Designing a minibinder for a TetR family regulator

The surface this binder covers is mostly helical and greasy: leucines, isoleucines and a tryptophan, with a few acidic side chains among them. It belongs to a TetR family transcriptional regulator from Acetobacteraceae.

Target sequence: MTMKPKRANKPDVVKNDLLNAAGQILVTNGIQAFTLELVAKEANVSKGGLLHHFPNKKALLDGLFKREMDLFKHEIIASMEKDPVEFGRAARAYIGLNQDGAKETPVIIRHLLAAMLIDPQLSQEWIQHYWRVIRSVGLFETMTPALLLACMAADGLSLWDILEADILDQKTRDGLHGLMEQLTHESGVLRL

Starting binder, 64 residues: MSKAERNIEEAVELLRRVFSPEEVERPEKRLYRIAEKTDGKVFESGFAALSFVAVLLLAKKLRS

Predicted starting complex, target first:
């Protein structure tokens, strides 16, 4: 392939390339080492070109969060549409997207949610958007104690993996995911 | 006592209601390690603290 200067033919293409690069830099470098210069380099876009689309770091991260939440919502809906069992359907979709090894695991959104909990200045608008998405897919309409426990454990496991890698081996992770799924089919009393 | 410290203490109390004294040391260490790594910030969220407890309770059930 010959190396030609990349043209910015469509604004949506450049903007999406910047968001893809931002997601990669976030996952690779973490939020504390995240810089606009790293993102521009990864996207093969000038810093001036990046600033035209995203005037500062917060604007870029806000854009990334919005896109990832939209993808997250669509994946939950798609998963629910394939699930023949109505009870616990939304919870199973939610839990499945937090699993390692899932086909459409949203690694980027997990990093964004962890960053939101550590840095309150990122969180104000993000928390509101997150809850709107979760409510819109019906997760809380039939929230039993078992479903709540499964969803909270899925959130906890995702956060734990981001904050303290290698604390749980793969066999334990697989067992936890199995138990979480089992809880989404229970209609009543928890047995601990 | 700070908000993070209260949330950690509450999480440890919940673990102690379910784990025996001999079993509770390891789960407690894991909570304090996360607190140390995040300078306590993650435990300013009561939801995060309870989410970690949920993982530990389910891990206990796997062993029984």
């Amino acid at each position: 392939m010959t190396m030609k200067p990349k043209r910015a033919n469509k604004p949506d293409v450049v903007k999406n390339d910047l968001l893809n690069a931002a997601g990669q830099i976030l996952v690779t470098n973490g939020i504390q080492a995240f810089t606009l210069e790293l993102v521009a380099k990864e996207a093969n876009v000038s810093k001036g070109g990046l600033l035209h689309h995203f005037p500062n770091k917060k604007a870029l991260l806000d854009g990334l969060f919005k896109r990832e939440m939209d993808l997250f919502k669509h994946e939950i809906i798609a998963s629910m549409e394939k699930d023949p069992v109505e009870f616990g359907r939304a919870a199973r979709a939610y839990i499945g997207l937090n699993q390692d090894g899932a086909k459409e695991t949203p690694v980027i959104i997990r990093h964004l949610l962890a960053a939101m909990l550590i840095d309150p200045q990122l969180s104000q608008e993000w928390i509101q958007h997150y809850w709107r998405v979760i409510r819109s897919v019906g997760l809380f309409e039939t929230m039993t104690p078992a479903l709540l426990l499964a969803c909270m454990a899925a959130d906890g496991l995702s956060l734990w993996d981001i904050l303290e890698a290698d604390i749980l081996d793969q066999k334990t992770r697989d067992g936890l995911h199995g138990l979480m799924e089992q809880l989404t089919h229970e209609s009543g009393v928890l047995r601990l | 006592m700070s908000k993070a410290e209260r949330n950690i203490e509450e999480a440890v109390e919940l673990l102690r209601r379910v784990f025996s004294p001999e079993e509770v040391e390891r789960p407690e260490k894991r909570l304090y390690r996360i607190a140390e790594k995040t300078d306590g910030k993650v435990f300013e969220s009561g939801f995060a603290a309870l989410s970690f407890v949920a993982v530990l309770l389910l891990a206990k059930k796997l062993r029984s």

All structures and outcomes here come from computation, and no binding was measured. Each round mutates the current lead, initially the starting design. Mutated positions are the binder's, and the residues they touch are the target's.

Round 1. Loop residue K41 rests against I118, and A59 in helix 3 grazes L176. Is K41A with A59G a neutral change for predicted binding?

Prediction: No, it is strongly detrimental, and the model cannot place the binder reliably. Alanine may be too short to reach I118, and glycine may loosen the helix.

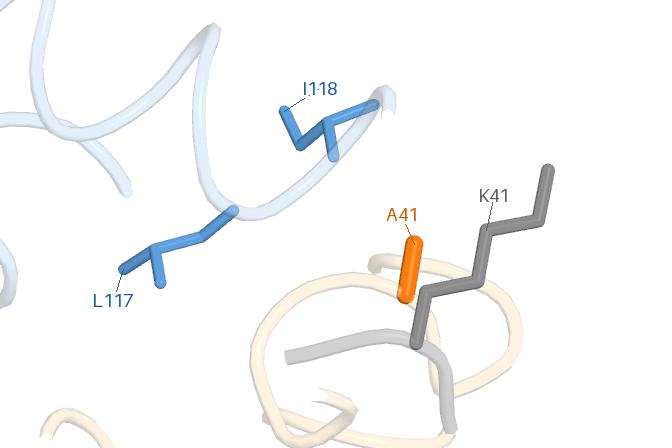
K41A near target L117 and I118, with the old side chain gray, the new one orange and target residues blue. Here and below, any dashes link polar atoms that lie close in one sampled model; only those that persist from model to model count as bonds in the text.

Round 2. R33 in helix 2 forms a salt bridge with E164, while F52 in helix 3 lies against W160. Is the R33Y, F52H variant expected to bind more tightly or more loosely than the current lead?

Prediction: Far more loosely, with no dependable binding arrangement. Tyrosine lacks the charge to pair with E164, and histidine brings polarity to a greasy contact; either could be responsible.

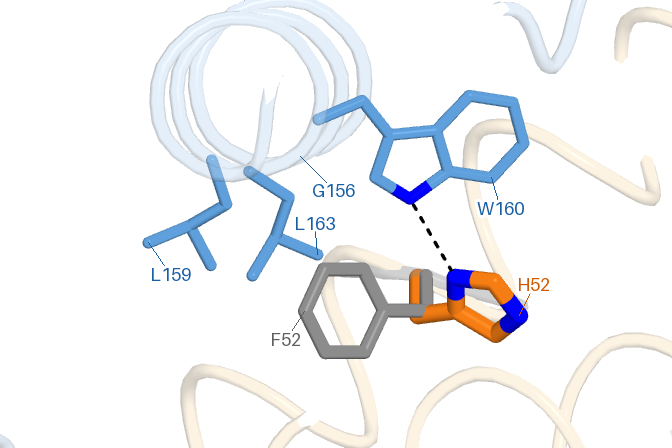
F52H near target G156, L159, W160 and L163.

Round 3. R33 pairs with E164, and L62 in helix 3 sits against G175, L176 and L179. Would you label R33V with L62M a predicted gain, loss or neutral change?

Prediction: Loss. V33 only brushes E164, M62 trades L176 for T172, and binder S51 picks up D155. The missing salt bridge is a plausible cost, though its effect is not isolated.

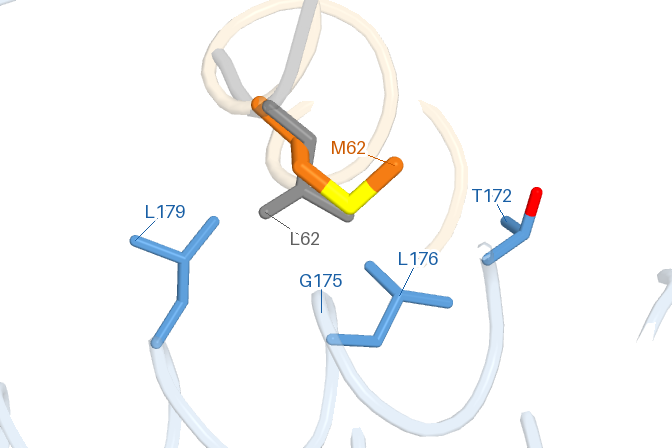
L62M near target T172, G175, L176 and L179.

Round 4. R30 in helix 2 leans on I167, and L50 in helix 3 just reaches M152. Do R30L and L50E make the modelled binder stickier?

Prediction: No, much less sticky, and its position becomes uncertain. Glutamate may be unwelcome beside greasy M152, or branched leucine may fit poorly where arginine lay.

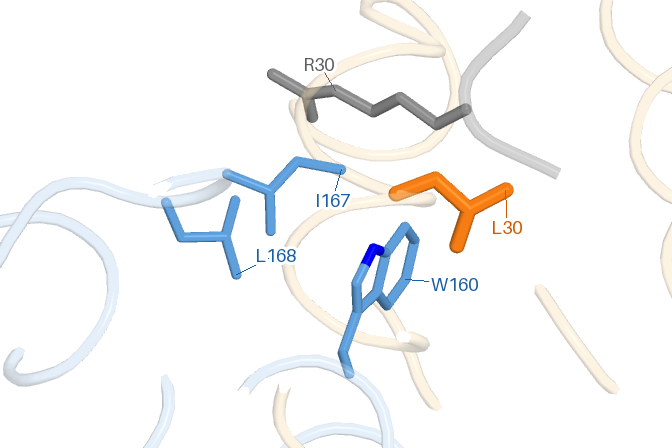
R30L overlaid on the earlier design's pose, near target W160, I167 and L168.

Round 5. In helix 2, I34 contacts W160 and T38 contacts I118. Are I34V and T38I together neutral for predicted binding?

Prediction: No, they are very harmful, leaving no trustworthy complex. Valine may fall short of W160, while isoleucine replaces threonine's hydroxyl with bulk that may not fit.

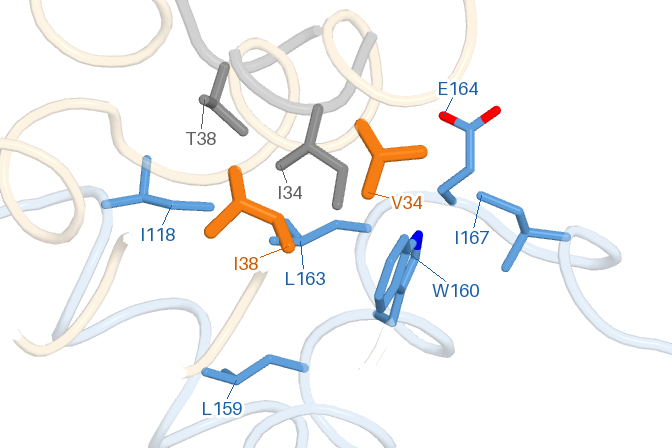
T38I and I34V overlaid on the earlier design's pose, near target I118, L159, W160, L163, E164 and I167.

Round 6. T38 touches I118, whereas L57 in helix 3 has no consistent partner on the target. Should T38F with L57N tighten or loosen predicted binding?

Prediction: Loosen it greatly, with no reliable placement. Both larger residues tried at 38 accompany big losses, suggesting limited room, although asparagine could also destabilize helix 3.

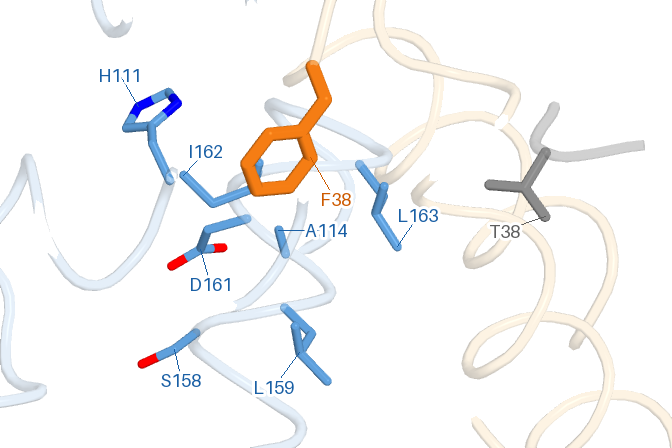
T38F overlaid on the earlier design's pose, near target H111, A114, L159, L163 and their neighbors.

Round 7. F52 lies on W160, and L62 meets G175, L176 and L179. Is F52K with L62W a gain, a loss or neutral in the model?

Prediction: A large loss, and the binder finds no convincing position. Lysine brings charge to a hydrophobic surface, and tryptophan may be too big for leucine's space.

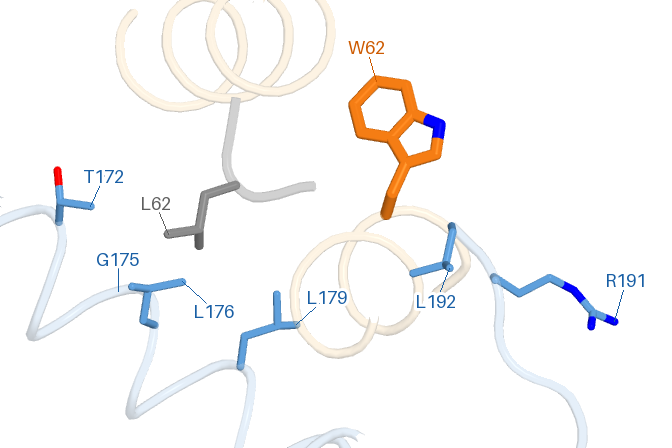
L62W overlaid on the earlier design's pose, near target T172, G175, L176, L179, R191 and L192.

Round 8. L50 skims M152, and L62 covers the patch around L176. Is the L50K, L62S variant predicted to be stickier?

Prediction: No, far less sticky, with an unresolved binding arrangement. Both mutations make helix 3 more polar, probably a poor match for this oily surface.

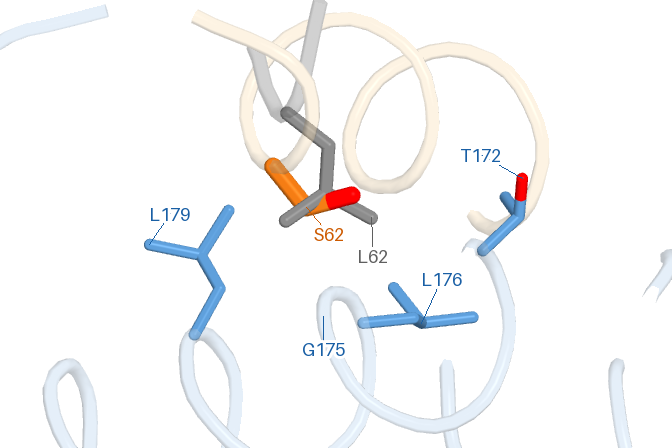
L62S near target T172, G175, L176 and L179.

Round 9. R30 rests on I167, and K37 in helix 2 lightly touches L163 and E164. Does R30L with K37E leave predicted binding unchanged?

Prediction: No, it weakens sharply, and the model settles on no clear complex. E37 may repel E164, but R30L also appears in round 4's loss and remains a suspect.

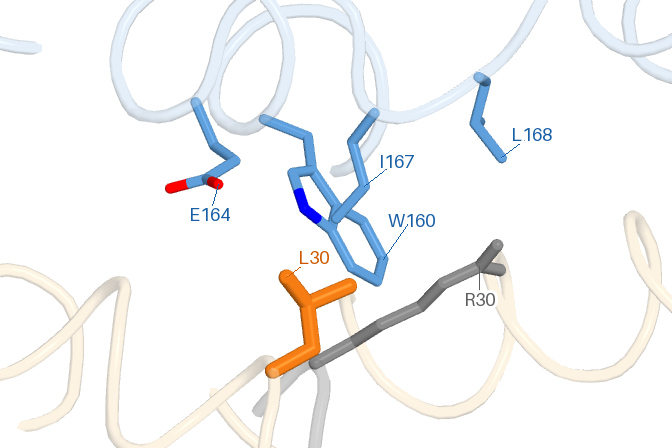
R30L overlaid on the earlier design's pose, near target W160, E164, I167 and L168.

Round 10. P27 in helix 2 makes no lasting target contact, and R30 touches I167. Do you expect P27K with R30M to bind more tightly or more loosely?

Prediction: More tightly, and this variant becomes the current lead. M30 keeps I167 and adds W160, perhaps because methionine is greasy yet longer and more flexible than leucine. K27 stays off the target, but replacing proline might steady the helix, so either mutation could contribute.

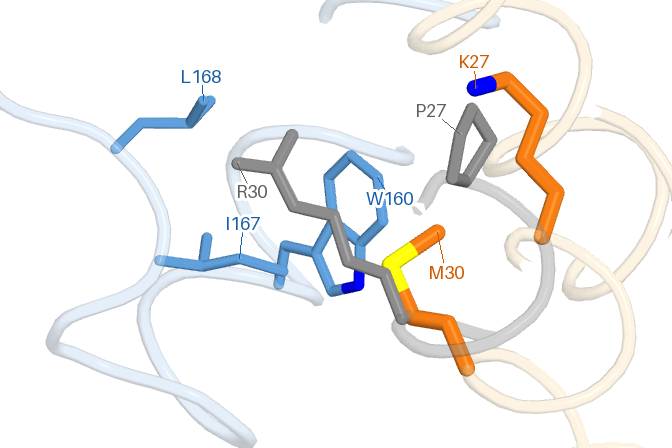
R30M and P27K, with target W160, I167 and L168.

Round 11. In the new lead, R33 only grazes E164, while K41 still contacts I118. How would you label R33V with K41L: predicted gain, loss or neutral?

Prediction: A heavy loss, with no credible placement. Two long, positive side chains disappear together, and their reach or charge may matter more than these modest contacts suggest.

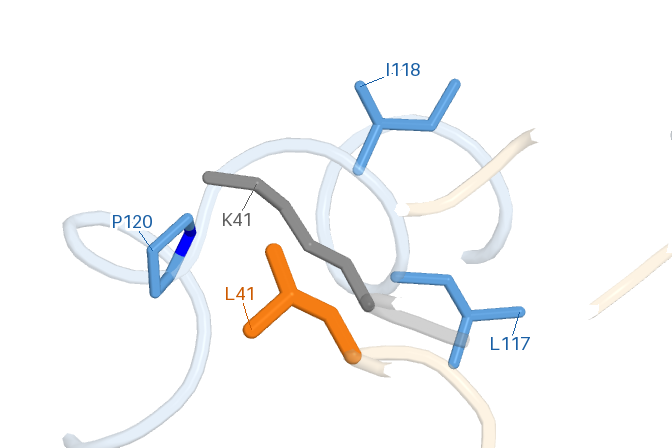
K41L near target L117, I118 and P120.

Round 12. I34 now touches W160, L163 and E164, and F52 touches L159 and W160. Do I34T and F52L make the computed interface stickier?

Prediction: No, less sticky. T34 loses E164, and L52 exchanges L159 for I167. Binder L31 and F43 gain W160 and F47 gains L159, but V55 leaves W160 and K37 loses its hydrogen bond to the L163 backbone. Threonine may be too small and polar for this spot.

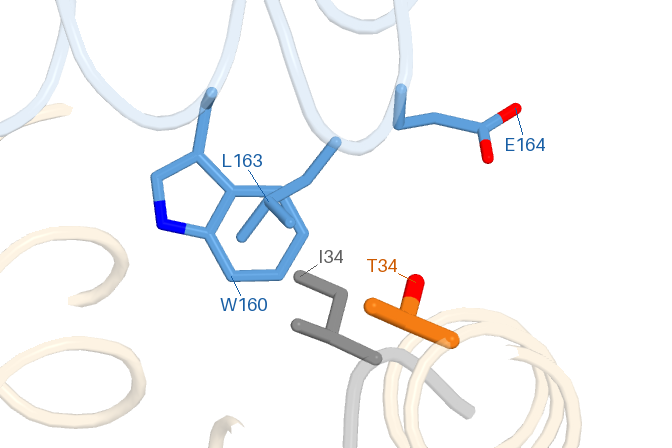
I34T near target W160, L163 and E164.

Round 13. F52 contacts L159 and W160, while L62 contacts G175 and L176. Is F52L with L62A neutral for predicted binding?

Prediction: Yes, about neutral, so the lead stays. L52 keeps both partners and adds a backbone hydrogen bond to W160; A62 retains only G175. Binder L31 gains W160 and L58 shifts from A153 to L176, while F47 loses D155 and A54 loses M152. Gains and losses may cancel.

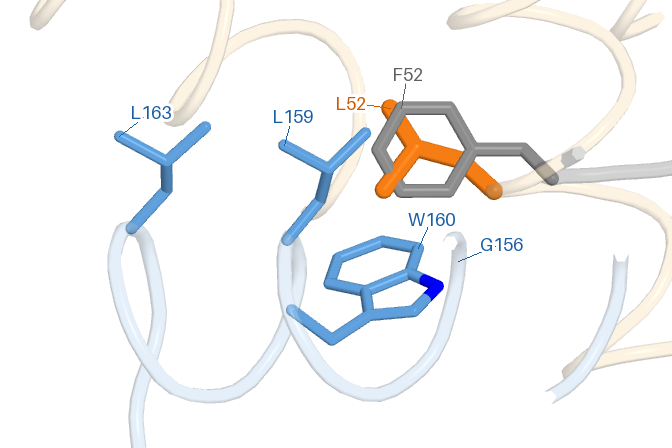
F52L near target G156, L159, W160 and L163.

Round 14. L57 now lies against L192, and A59 skims L176. Will L57K with A59F bind more tightly or more loosely in the model?

Prediction: Much more loosely, with no dependable position. Lysine puts charge into a leucine contact, and phenylalanine may crowd a space that suits alanine.

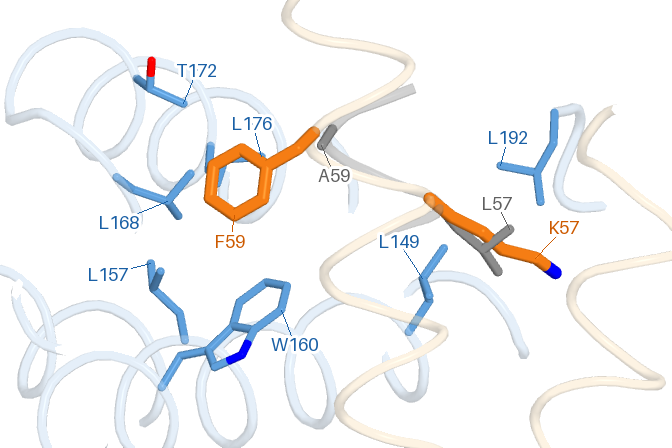
L57K and A59F overlaid on the earlier design's pose, near target L149, W160, L176, L192 and their neighbors.

Round 15. K41 rests on I118, and L50 brushes M152. Is K41R with L50F a predicted gain, loss or neutral change?

Prediction: Neutral, and the lead is unchanged. Both contacts persist, and binder F47 adds L117. Keeping 41 long and positive and 50 hydrophobic probably preserves what these positions supply.

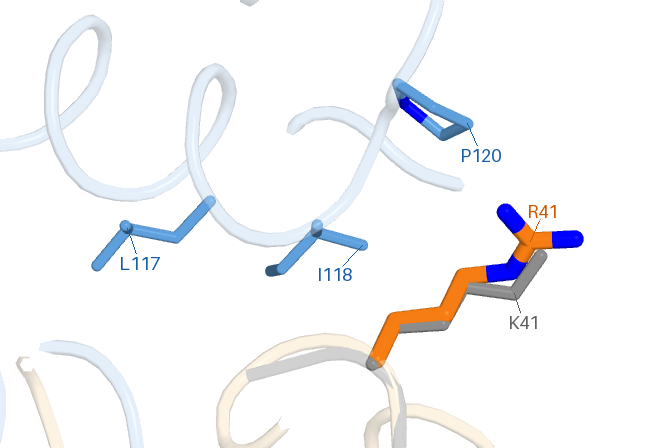
K41R near target L117, I118 and P120.

Round 16. F52 meets L159 and W160, and L56 in helix 3 also meets W160. Do F52L and L56M make the modelled binder stickier?

Prediction: Yes, stickier, and both carry into the new lead. L52 contacts G156 and W160, while M56 stays on W160. The pair may fit around the tryptophan more comfortably, but the contacts alone do not explain the gain.

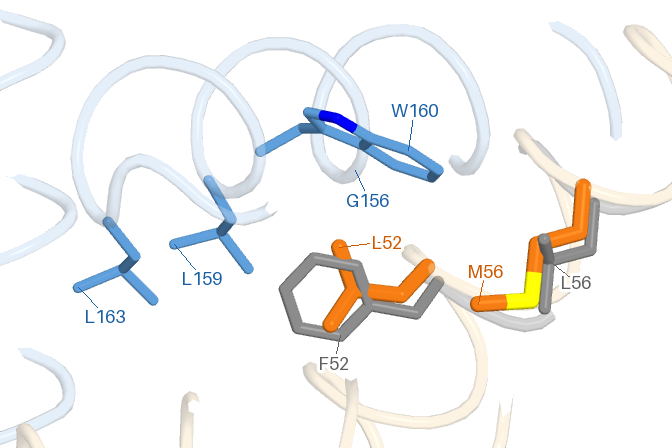
F52L and L56M near target G156, L159, W160 and L163.

Round 17. K41 touches I118, and L52 touches G156 and W160. Is K41R with L52Y neutral as far as predicted binding goes?

Prediction: No, it is detrimental, and the binder shifts. R41 keeps I118, but Y52 loses G156. Binder M30 gains E164, L31 gains W160 and V42 moves from L117 to L163; A54 loses M152 and K37 loses its hydrogen bond to L163. Since K41R is tolerated in round 15, tyrosine's bulk and hydroxyl are the likelier cause.

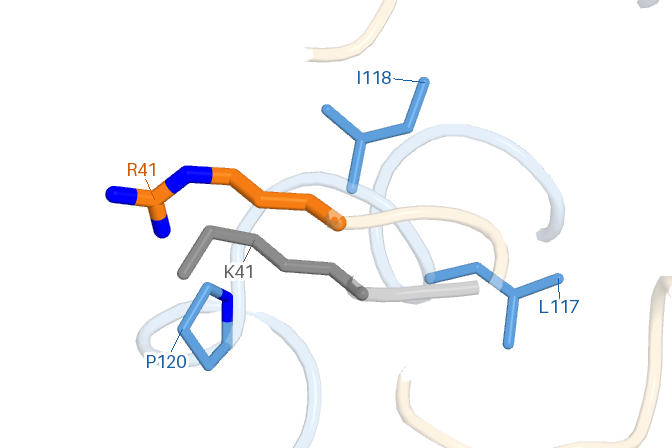
K41R near target L117, I118 and P120.

Round 18. A54 in helix 3 contacts M152 and A153, and M56 contacts W160. Is the A54V, M56F variant expected to bind more tightly or more loosely?

Prediction: More tightly, so it takes the lead. V54 adds L149, and F56 adds I167. Binder L31 and I34 gain W160 and L52 swaps G156 for L159, while V42 loses L117 and F47 loses D155. The larger hydrophobic side chains probably fill spare room, though their shares cannot be separated.

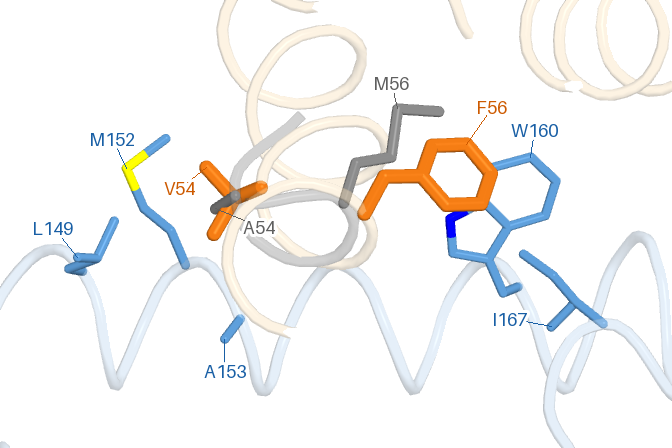
A54V and M56F near target L149, M152, A153, W160 and I167.

The best design overall is this lead, carrying P27K, R30M, F52L, A54V and L56F (by way of methionine). It is predicted to bind far better than the start, with a confidently modelled interface.

Final sequence: MSKAERNIEEAVELLRRVFSPEEVERKEKMLYRIAEKTDGKVFESGFAALSLVVVFLLAKKLRS

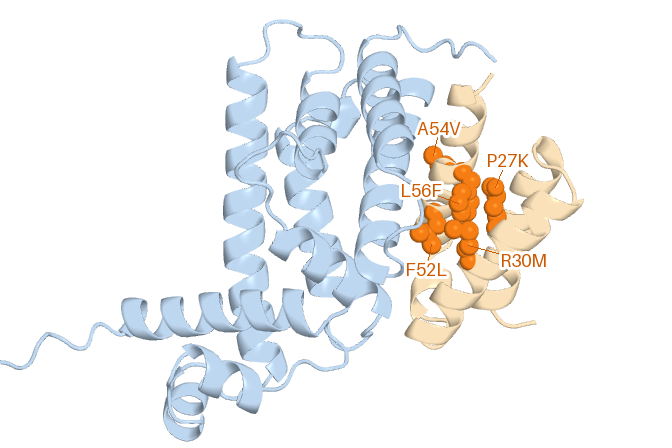
The final complex, with the target pale blue, the binder pale orange and side chains that differ from the start as orange spheres.

What does this target want? The predictions favor a hydrophobic cluster around target W160, supplied by binder M30, L31, I34, L52, V55 and F56, with M30 and F56 also reaching I167. Along helix 3, they favor nonpolar side chains: V54 against target L149, M152 and A153, and L58 and L62 against L179, although alanine at 62 is tolerated alongside F52L.

Around that core, the predictions favor positive R33 and K37 for salt bridges with target E164, and a small T38 and a long, positive residue at 41 beside target I118. They disfavor charged or polar replacements at binder positions 50, 52 and 57, smaller residues at 34, leucine at 30, and bulky ones at 38, 59 and 62. Because every round pairs two mutations, these single-position preferences remain inferences.